The starting design was an antibody Fv set against a bacterial DUF433 domain-containing protein.

Target: MSRGVKTWQQTEALLAVMTRAEKAQLLQWVVRDLGDAFPGVESSPGVCGGEPCIVRTRIPVWLLVQARRLGASEADLLQAYPSLRAEDLANAWAYYRSHRREIERQIREHEEA

Starting design: VH: DVQLQESGPSLVKPSQTLSLTCSVTGDSISDFVWSWIRKFPGNRLEYMGYVSDDGRTGYNPSLKSRISITRDTSKNQYYLDLNSVTTEDTATYYCANELLEYWGQGTLVTVSA VL: DIVLTQSPATLSVTPGNSVSLSCRASQSVIMFLHWYQQKSHESPRLLIKFRKQLESGIPSRFSGSGSGTDFTLSINSVETEDFGMYFCQQSKDGPATFGGGTKLEIK

Backbone model:
């Protein structure tokens, strides 16, 4: 049995006996432990100047948002970048919705430069 | 830092197969998309094709019957094979990443009888 | 294939003057247009990606503009190190294609 499956089975057992208050505390701890992690998007020094990019790629979220504004379809994006998958675009849009000010600032900076 | 280095023969006879190696350091080739480009005498650049993070390939239609791009993730290398070469395949050959941000130094291959 | 036509083929300039290089696409590439410099015996060097984004380490005297089918690379106050070949490249449709280049040379 893999390490991940064993860990998850143990976690499920703990959750089954926890009160709702204890689960709320666990959720707060998980949120704090993850920090600013986001599914499928990460910011790494030296990659895209530290801007949020799709994991496994050097494609920043702001670029994908701007391309859509300029008329690119999702099909156009997937064709233009062999590294992209449909789930990557979904993750980019979700990131944008929750980090709108950040992404809008990046778009403005790159357009006004 | 990502670095790419081309290697292979500098002289190939007509009708033979041109075979080149790109050695990559700084990233695992299994995580990214990698490209081959060539520059003909007279400053014409041609995108040849790619191999993706999951092993898919895409080739320039002008080369599709003659080109093969493969990889060996254990050696962190990817390869170009171009079959049935003619003197018109004389060019400097470059390896590069998906977005053509990082290029190897290039290797001149002369096809001559 | 998307054809990229660069003009002029050769541009002679005195250092200190400013220049603009043109790239025209046979069909819209939206913002998927990139600019490269290549000096003799060197590999291409990415200058501008996605029509306007200056690559890290590239001097601010370089800038890009345009969208769709008409794109311009501008170099303010050309320096002696700027002489060489300049290529545009599109990544909108496969296969990626390059323009024929503009040679920037000293007047």
């Amino acid at each position: 049995m893999s390490r991940g499956v064993k860990t998850w089975q143990q976690t499920e057992a703990l959750l089954a006996v926890m009160t709702r208050a204890e689960k709320a505390q666990l959720l707060q701890w998980v949120v704090r432990d993850l920090g600013d992690a986001f599914p499928g998007v990460e910011s790494s020094p030296g990659v895209c100047g530290g801007e949020p990019c799709i994991v496994r790629t050097r494609i920043p979220v702001w670029l994908l948002v701007q391309a859509r504004r300029l008329g690119a379809s999702e099909a156009d994006l997937l064709q233009a970048y062999p590294s992209l998958r449909a789930e990557d675009l979904a993750n980019a849009w979700a990131y944008y919705r929750s980090h709108r000010r950040e992404i809008e600032r990046q778009i403005r900076e790159h357009e006004e430069a | 830092d990502v670095q790419l280095q081309e290697s292979g023969p500098s002289l190939v006879k007509p009708s033979q197969t041109l075979s080149l190696t790109c050695s990559v350091t700084g990233d695992s080739i299994s995580d990214f998309v990698w490209s081959w480009i060539r520059k003909f005498p007279g400053n014409r650049l041609e995108y040849m094709g790619y191999v993706s993070d999951d092993g898919r390939t895409g080739y320039n239609p002008s080369l599709k019957s003659r080109i093969s791009i493969t990889r060996d993730t254990s050696k962190n290398q990817y390869y170009l094979d171009l079959n049935s070469v003619t003197t018109e395949d004389t060019a400097t050959y470059y390896c590069a990443n998906e977005l053509l941000e990082y290029w190897g130094q290039g290797t001149l291959v002369t096809v001559s009888a | 294939d998307i054809v990229l036509t660069q003009s002029p083929a050769t541009l002679s300039v005195t250092p200190g003057n400013s220049v603009s290089l043109s790239c025209r696409a046979s069909q819209s590439v939206i913002m998927f247009l990139h600019w490269y410099q290549q000096k003799s015996h060197e590999s291409p060097r990415l200058l501008i990606k996605f029509r306007k984004q200056l690559e890290s380490g590239i001097p601010s005297r370089f800038s890009g503009s345009g969208s769709g089918t008409d794109f311009t690379l501008s170099i303010n106050s050309v320096e002696t190190e700027d002489f060489g070949m300049y290529f545009c490249q599109q990544s909108k449709d496969g296969p990626a294609t390059f323009g024929g280049g503009t040679k920037l040379e000293i007047k």

Its heavy chain lay across the target's loops, meeting Arg56, Arg58 and Tyr81 through Arg85, while its light chain covered a largely helical patch including Trp62, Leu63, Leu70 and Leu77. Numbering is sequential along each chain, not an antibody scheme. Nothing was measured in a lab: all structures and outcomes were computed.

## Trial 1

Heavy-chain aspartate 31 to tyrosine came with light-chain glutamine 53 to methionine. The aspartate had grazed target Arg56, and the glutamine had rested on Trp62 and His110. Against the incumbent, predicted binding was a tie. Methionine kept the same partners and tyrosine found no steady one.

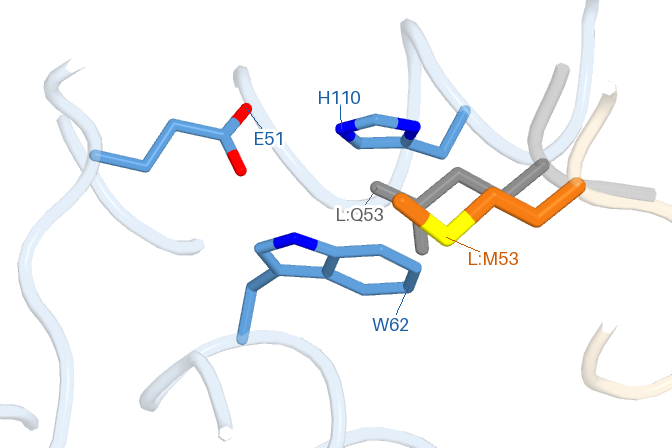
Light-chain glutamine 53 to methionine near target Trp62 and His110, with the old side chain gray, the new orange and the target blue. In every panel, a dashed line is a polar contact in that particular model; the discussion ignores those that don't recur across predictions.

## Trial 2

The changes were heavy-chain glutamate 98 to lysine and leucine 99 to aspartate. Glutamate had hydrogen-bonded to target Ser83, and leucine had leaned on Arg58 and Tyr81. The predicted verdict was destabilizing. Lysine kept only a Pro82 contact and aspartate held nothing, so lost hydrogen bonds and hydrophobic packing were both plausible causes.

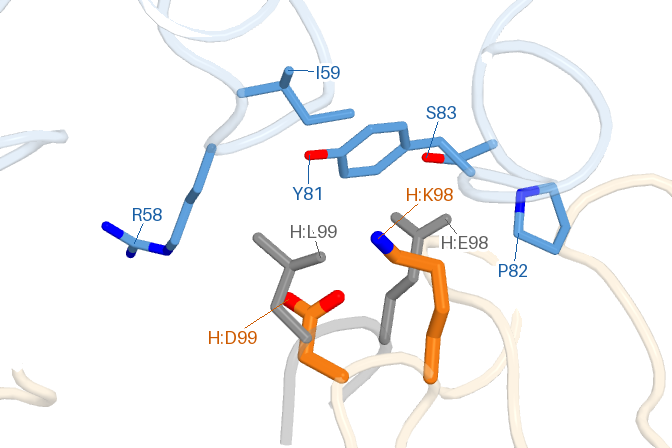
Heavy-chain glutamate 98 to lysine and leucine 99 to aspartate, near target Arg58, Tyr81 and Ser83.

## Trial 3

Heavy-chain aspartate 53 to tyrosine replaced salt bridges to target Arg56 and Arg85. Light-chain phenylalanine 50 to isoleucine, arginine 51 to histidine and glutamine 53 to asparagine altered contacts with Leu63 and Tyr81, Glu111, and Trp62 and His110, respectively. Together they strengthened the predicted interaction, and all four were carried forward.

Tyrosine hydrogen-bonded to both arginines and the Ser83 backbone, while packing against Arg56 and Ser83. Isoleucine kept Leu63, histidine met Leu70, and asparagine bonded to Gln66. A ring offering both surface and a hydroxyl may have suited the arginines, though no change was isolated.

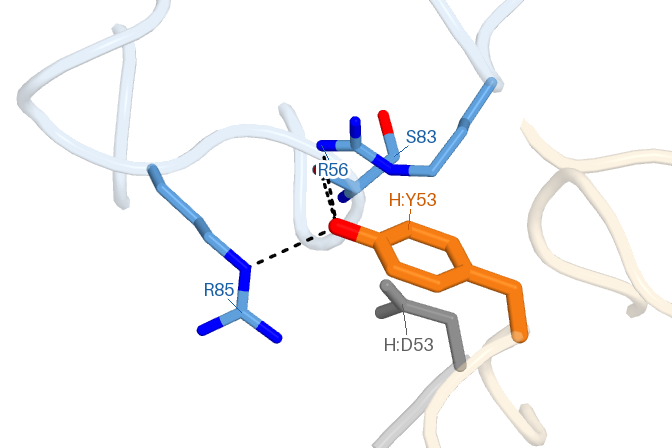
Heavy-chain aspartate 53 to tyrosine, with target Arg56, Ser83 and Arg85.

## Trial 4

This trial combined heavy-chain aspartate 27 to tyrosine, aspartate 31 to serine, arginine 56 to phenylalanine and asparagine 97 to tyrosine. The old residues had, in order, salt-bridged target Arg58, touched Arg56, bonded to the Pro82 backbone and skimmed Arg58. The predicted advantage went to the incumbent. Both tyrosines hydrogen-bonded to Arg58, but that apparently did not repay the lost salt bridge and backbone bond.

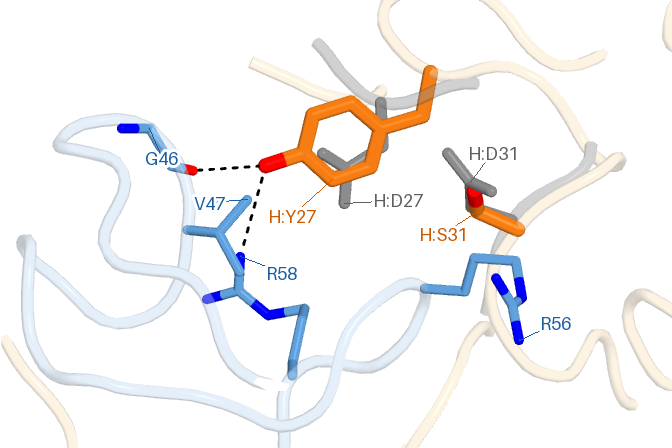
Heavy-chain aspartate 27 to tyrosine and aspartate 31 to serine, near target Gly46, Arg56 and Arg58.

## Trial 5

Heavy-chain aspartate 31 to tyrosine joined light-chain asparagine 53 to methionine and serine 91 to glycine. Aspartate had touched target Arg56, asparagine had met Trp62 and Gln66, and serine had brushed Ala80. The set was computed to be destabilizing. Methionine spread over Trp62, His110 and Glu111 without the Gln66 hydrogen bond, and light-chain His51 left Leu70. The contacts gave no clear cause.

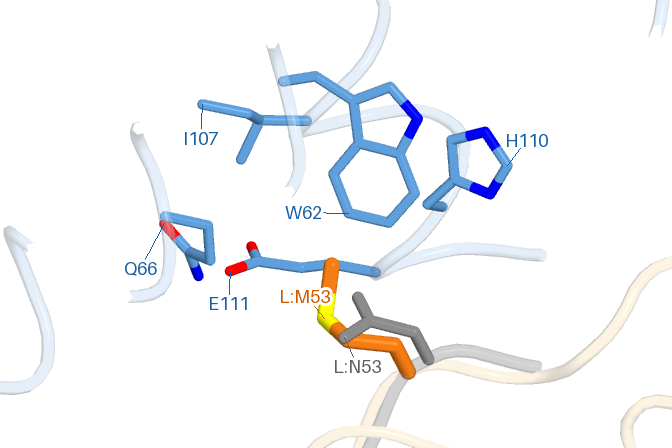
Light-chain asparagine 53 to methionine, with target Trp62, Gln66, His110 and Glu111.

## Trial 6

Heavy-chain valine 33 to alanine and light-chain serine 91 to threonine altered residues that had pressed on target Ser83 and grazed Ala80, respectively. They left the predicted interaction about the same. Both replacements made only faint contact. Heavy-chain Tyr53 lost its hydrogen bonds, suggesting these were dispensable or offset by a new one from heavy-chain Arg56 to Ser83.

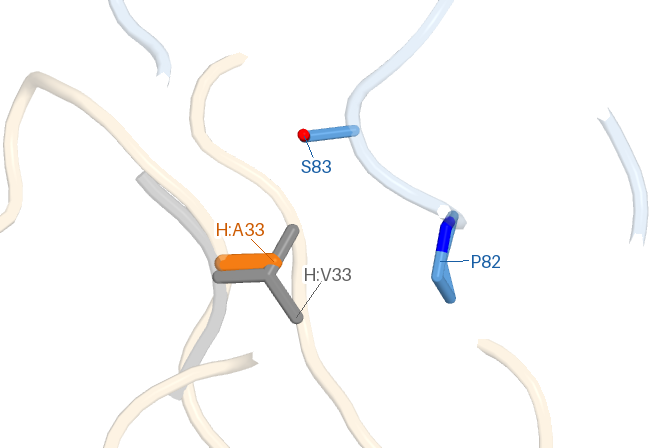
Heavy-chain valine 33 to alanine beside target Pro82 and Ser83.

## Trial 7

Next came heavy-chain valine 33 to isoleucine, at target Ser83, and light-chain asparagine 53 to aspartate, at Trp62 and Gln66. The comparison with the incumbent was a predicted draw. Isoleucine added Pro82 and aspartate bonded to His110, but heavy-chain Glu98 lost several contacts, perhaps cancelling any gain.

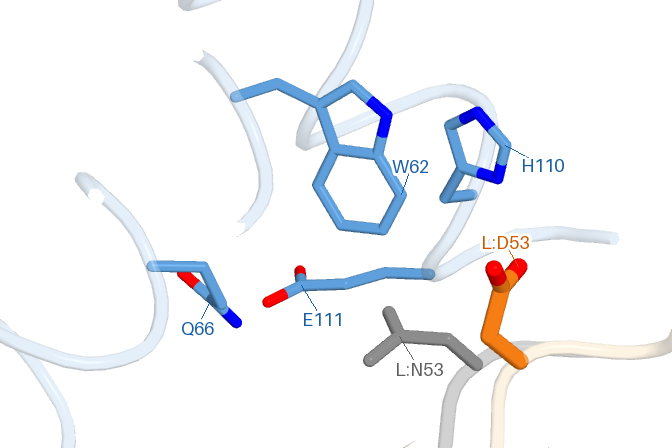
Light-chain asparagine 53 to aspartate, with target Trp62, Gln66 and His110.

## Trial 8

Heavy-chain tyrosine 53 to glutamate was paired with light-chain phenylalanine 32 to glutamine. Tyrosine had engaged target Arg56, Ser83 and Arg85, and phenylalanine had nestled among Ala72, Leu77, Ala80 and Tyr81. The modelled effect was strongly destabilizing. Glutamate salt-bridged both arginines, while glutamine hardly touched the hydrophobic patch. Charge pairing seemingly could not replace the packing of two rings.

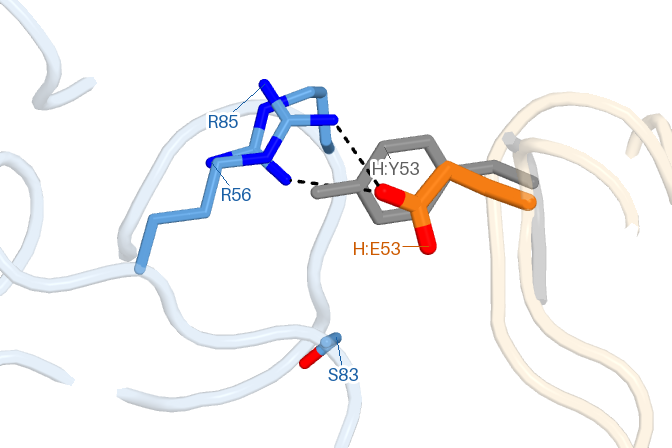
Heavy-chain tyrosine 53 to glutamate, with target Arg56, Ser83 and Arg85.

## Trial 9

Heavy-chain asparagine 97 to tyrosine and leucine 99 to glycine accompanied light-chain asparagine 53 to glutamine and leucine 54 to glutamine. The originals had, in order, skimmed target Arg58 and contacted Tyr81, Trp62 and Gln66, and Ala113. This combination weakened the predicted interaction. New hydrogen bonds reached Arg58 and His110, but neither leucine's replacement held a steady contact, again suggesting a cost for lost hydrophobic packing.

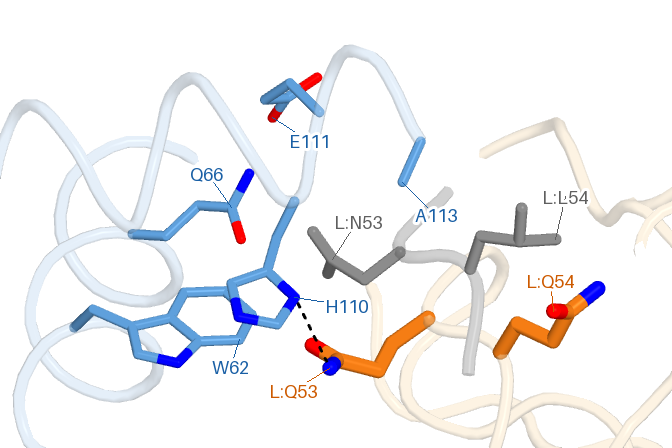
Light-chain asparagine 53 to glutamine and leucine 54 to glutamine, near target Trp62, His110 and Ala113.

## Trial 10

Heavy-chain tyrosine 50 to phenylalanine, on target Pro82, came with light-chain phenylalanine 32 to valine, in the Leu77 and Tyr81 patch, and serine 91 to tyrosine, at the fringe of Ala80. The incumbent had the advantage in predicted binding. The new rings packed on Pro82 and Ala80, but valine scarcely reached Ala80, probably being too small to fill the patch.

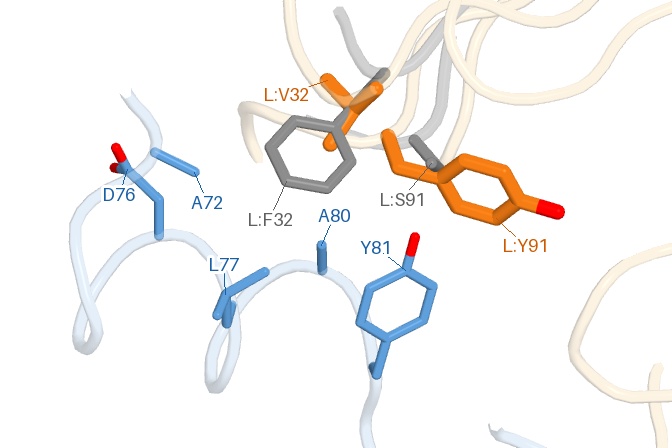
Light-chain phenylalanine 32 to valine and serine 91 to tyrosine, near target Leu77, Ala80 and Tyr81.

## Trial 11

Heavy-chain tyrosine 53 to valine and glutamate 98 to aspartate changed two partners of target Ser83, which had also contacted Arg56 and Arg85, and Pro82, respectively. The predicted verdict was heavily destabilizing. Valine merely brushed Arg85, and aspartate kept only its bond to the Ser83 side chain. Both likely lacked the necessary reach.

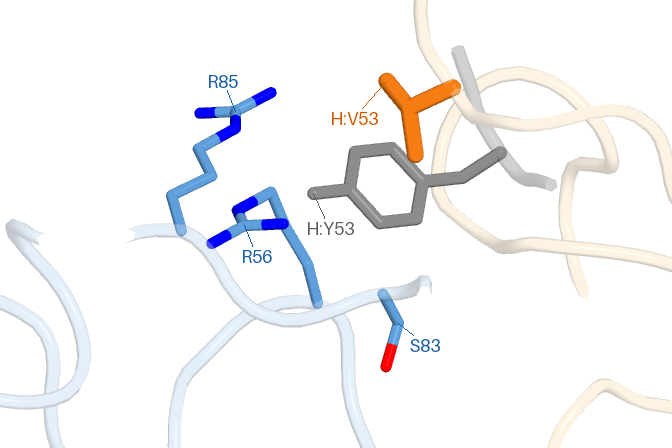
Heavy-chain tyrosine 53 to valine, with target Arg56, Ser83 and Arg85.

## Trial 12

Heavy-chain aspartate 31 to tyrosine and valine 33 to alanine joined light-chain asparagine 53 to methionine. The old residues had met target Arg56, Ser83, and Trp62 and Gln66, respectively. The trio strengthened the predicted interaction and became the incumbent.

Tyrosine lay against Arg56, alanine against Pro82 and Ser83, and methionine against Trp62. Heavy-chain Arg56 gained backbone bonds to target Ser83 and Leu84, perhaps because alanine allowed a closer approach. Each change had appeared before without a gain, so context seemed to matter.

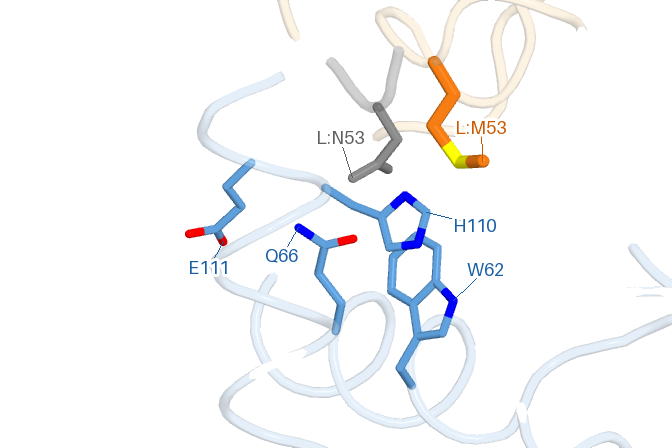
Light-chain asparagine 53 to methionine, with target Trp62, Gln66 and His110.

## Trial 13

Light-chain serine 91 to glycine and glycine 94 to alanine altered residues in faint contact around target Gln79 and Ala80. Predicted binding came out level with the incumbent. Alanine's backbone bonded to Gln79, but this edge of the interface apparently contributed little.

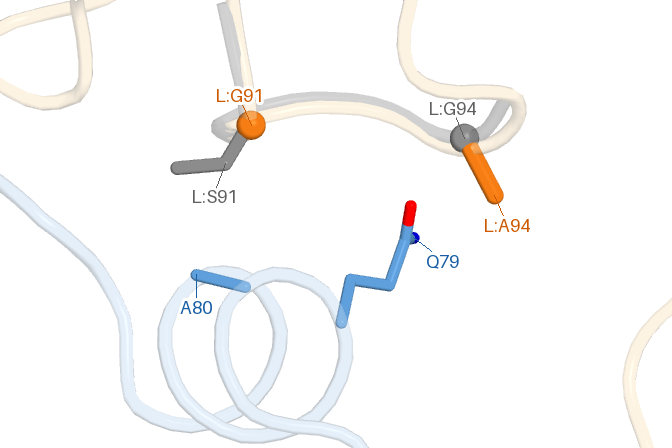
Light-chain serine 91 to glycine and glycine 94 to alanine, beside target Gln79 and Ala80.

## Trial 14

Heavy-chain phenylalanine 32 to glycine came with light-chain methionine 31 to histidine. Phenylalanine had covered target Arg56 through Arg58, with a backbone bond to Arg56, and methionine had lain on Gln66, Ala67 and Leu70. The pair was computed to be stabilizing, and both were kept.

Glycine preserved the backbone bond, and histidine kept Ala67 and Leu70. Heavy-chain Tyr31 gained Arg58 and heavy-chain Leu99 gained Ile59, so removing the ring may have let its neighbours settle.

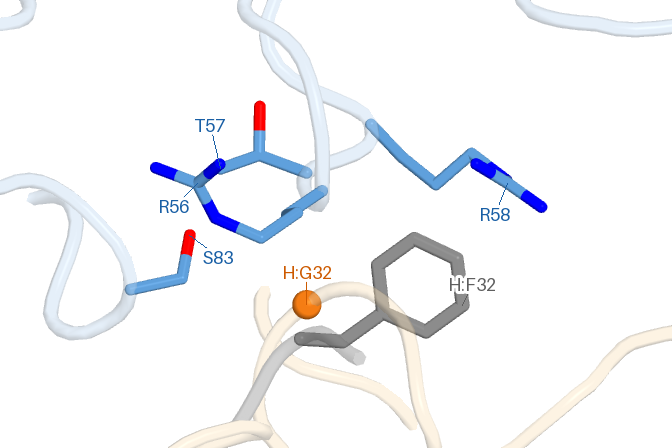
Heavy-chain phenylalanine 32 to glycine, with target Arg56, Thr57 and Arg58.

## Trial 15

Heavy-chain tyrosine 50 to isoleucine and arginine 56 to histidine accompanied light-chain serine 91 to leucine and lysine 92 to tyrosine. In order, the originals had touched target Pro82, bonded to the backbone from Pro82 through Leu84, grazed Gln79 and Ala80, and salt-bridged Asp76. The changes greatly weakened the predicted interaction. Packing on Pro82, Ala80 and Asp76 probably could not offset the vanished backbone bonds and salt bridge.

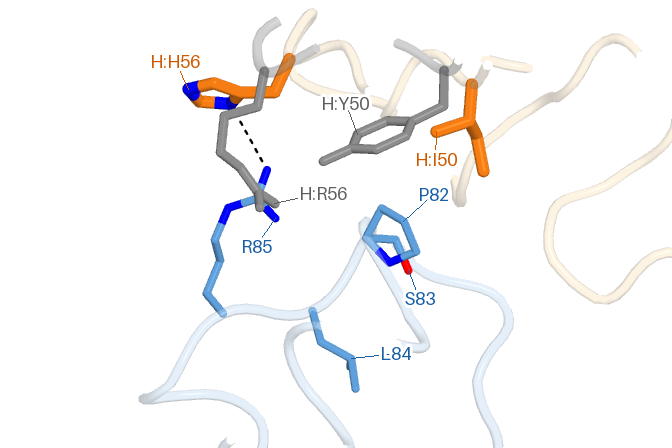
Heavy-chain arginine 56 to histidine and tyrosine 50 to isoleucine, with target Pro82 through Arg85.

## Trial 16

Light-chain lysine 92 to tyrosine and glycine 94 to alanine replaced a salt bridge to target Asp76 and a glancing contact with Gln79. The predicted advantage stayed with the incumbent. Tyrosine hydrogen-bonded to Asp76 and Gln79, while alanine remained peripheral. Since that alanine was tolerated in trial 13, losing the charge pair was the likelier cause.

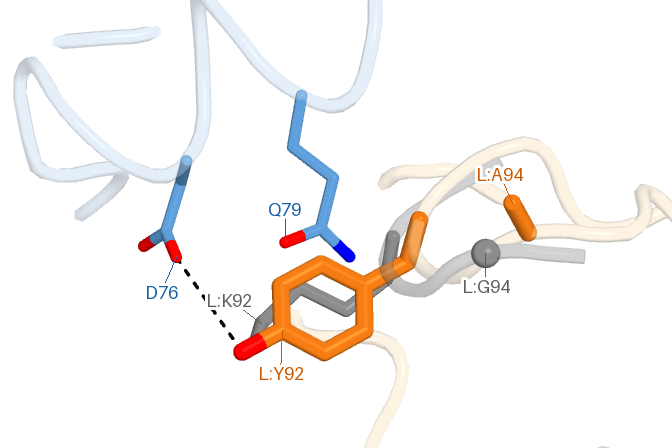
Light-chain lysine 92 to tyrosine and glycine 94 to alanine, with target Asp76 and Gln79.

## What the target wanted

The best design came from trial 14 and carried the changes of trials 3 and 12. Its predicted binding was far better than the start's, with a confidently modelled interface.

Final design: VH: DVQLQESGPSLVKPSQTLSLTCSVTGDSISYGAWSWIRKFPGNRLEYMGYVSYDGRTGYNPSLKSRISITRDTSKNQYYLDLNSVTTEDTATYYCANELLEYWGQGTLVTVSA VL: DIVLTQSPATLSVTPGNSVSLSCRASQSVIHFLHWYQQKSHESPRLLIKIHKMLESGIPSRFSGSGSGTDFTLSINSVETEDFGMYFCQQSKDGPATFGGGTKLEIK

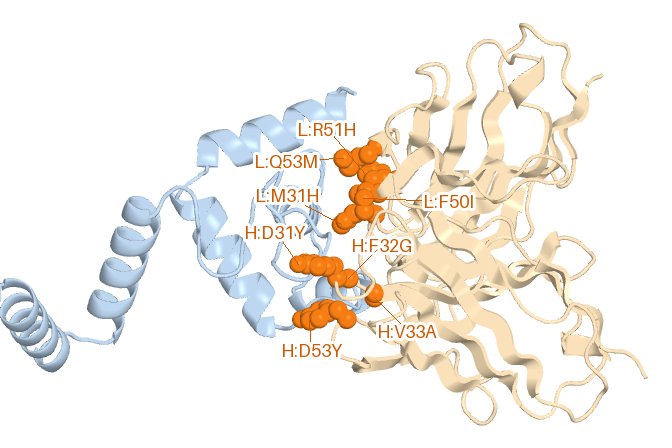
The final complex, with the target pale blue, the binder pale orange and side chains that differ from the start as orange spheres.

Changes always came in groups, so individual preferences were inferences. On the heavy chain, the predictions favored tyrosine at 53 against target Arg56 and Ser83, arginine at 56 to bond with the backbone from Pro82 through Leu84, glutamate at 98 to reach Ser83, and leucine at 99 against Ile59 and Tyr81. Tyrosine at 31 followed by small residues at 32 and 33 worked in combination.

On the light chain, they favored a large hydrophobic ring at 32 beside target Ala80 and Tyr81, and a positive charge at 92 facing Asp76. Position 53, over Trp62, accepted several side chains.

The predictions argued against shortening these anchors, swapping their packing for charge, or trading their salt bridges and backbone bonds for aromatic bulk.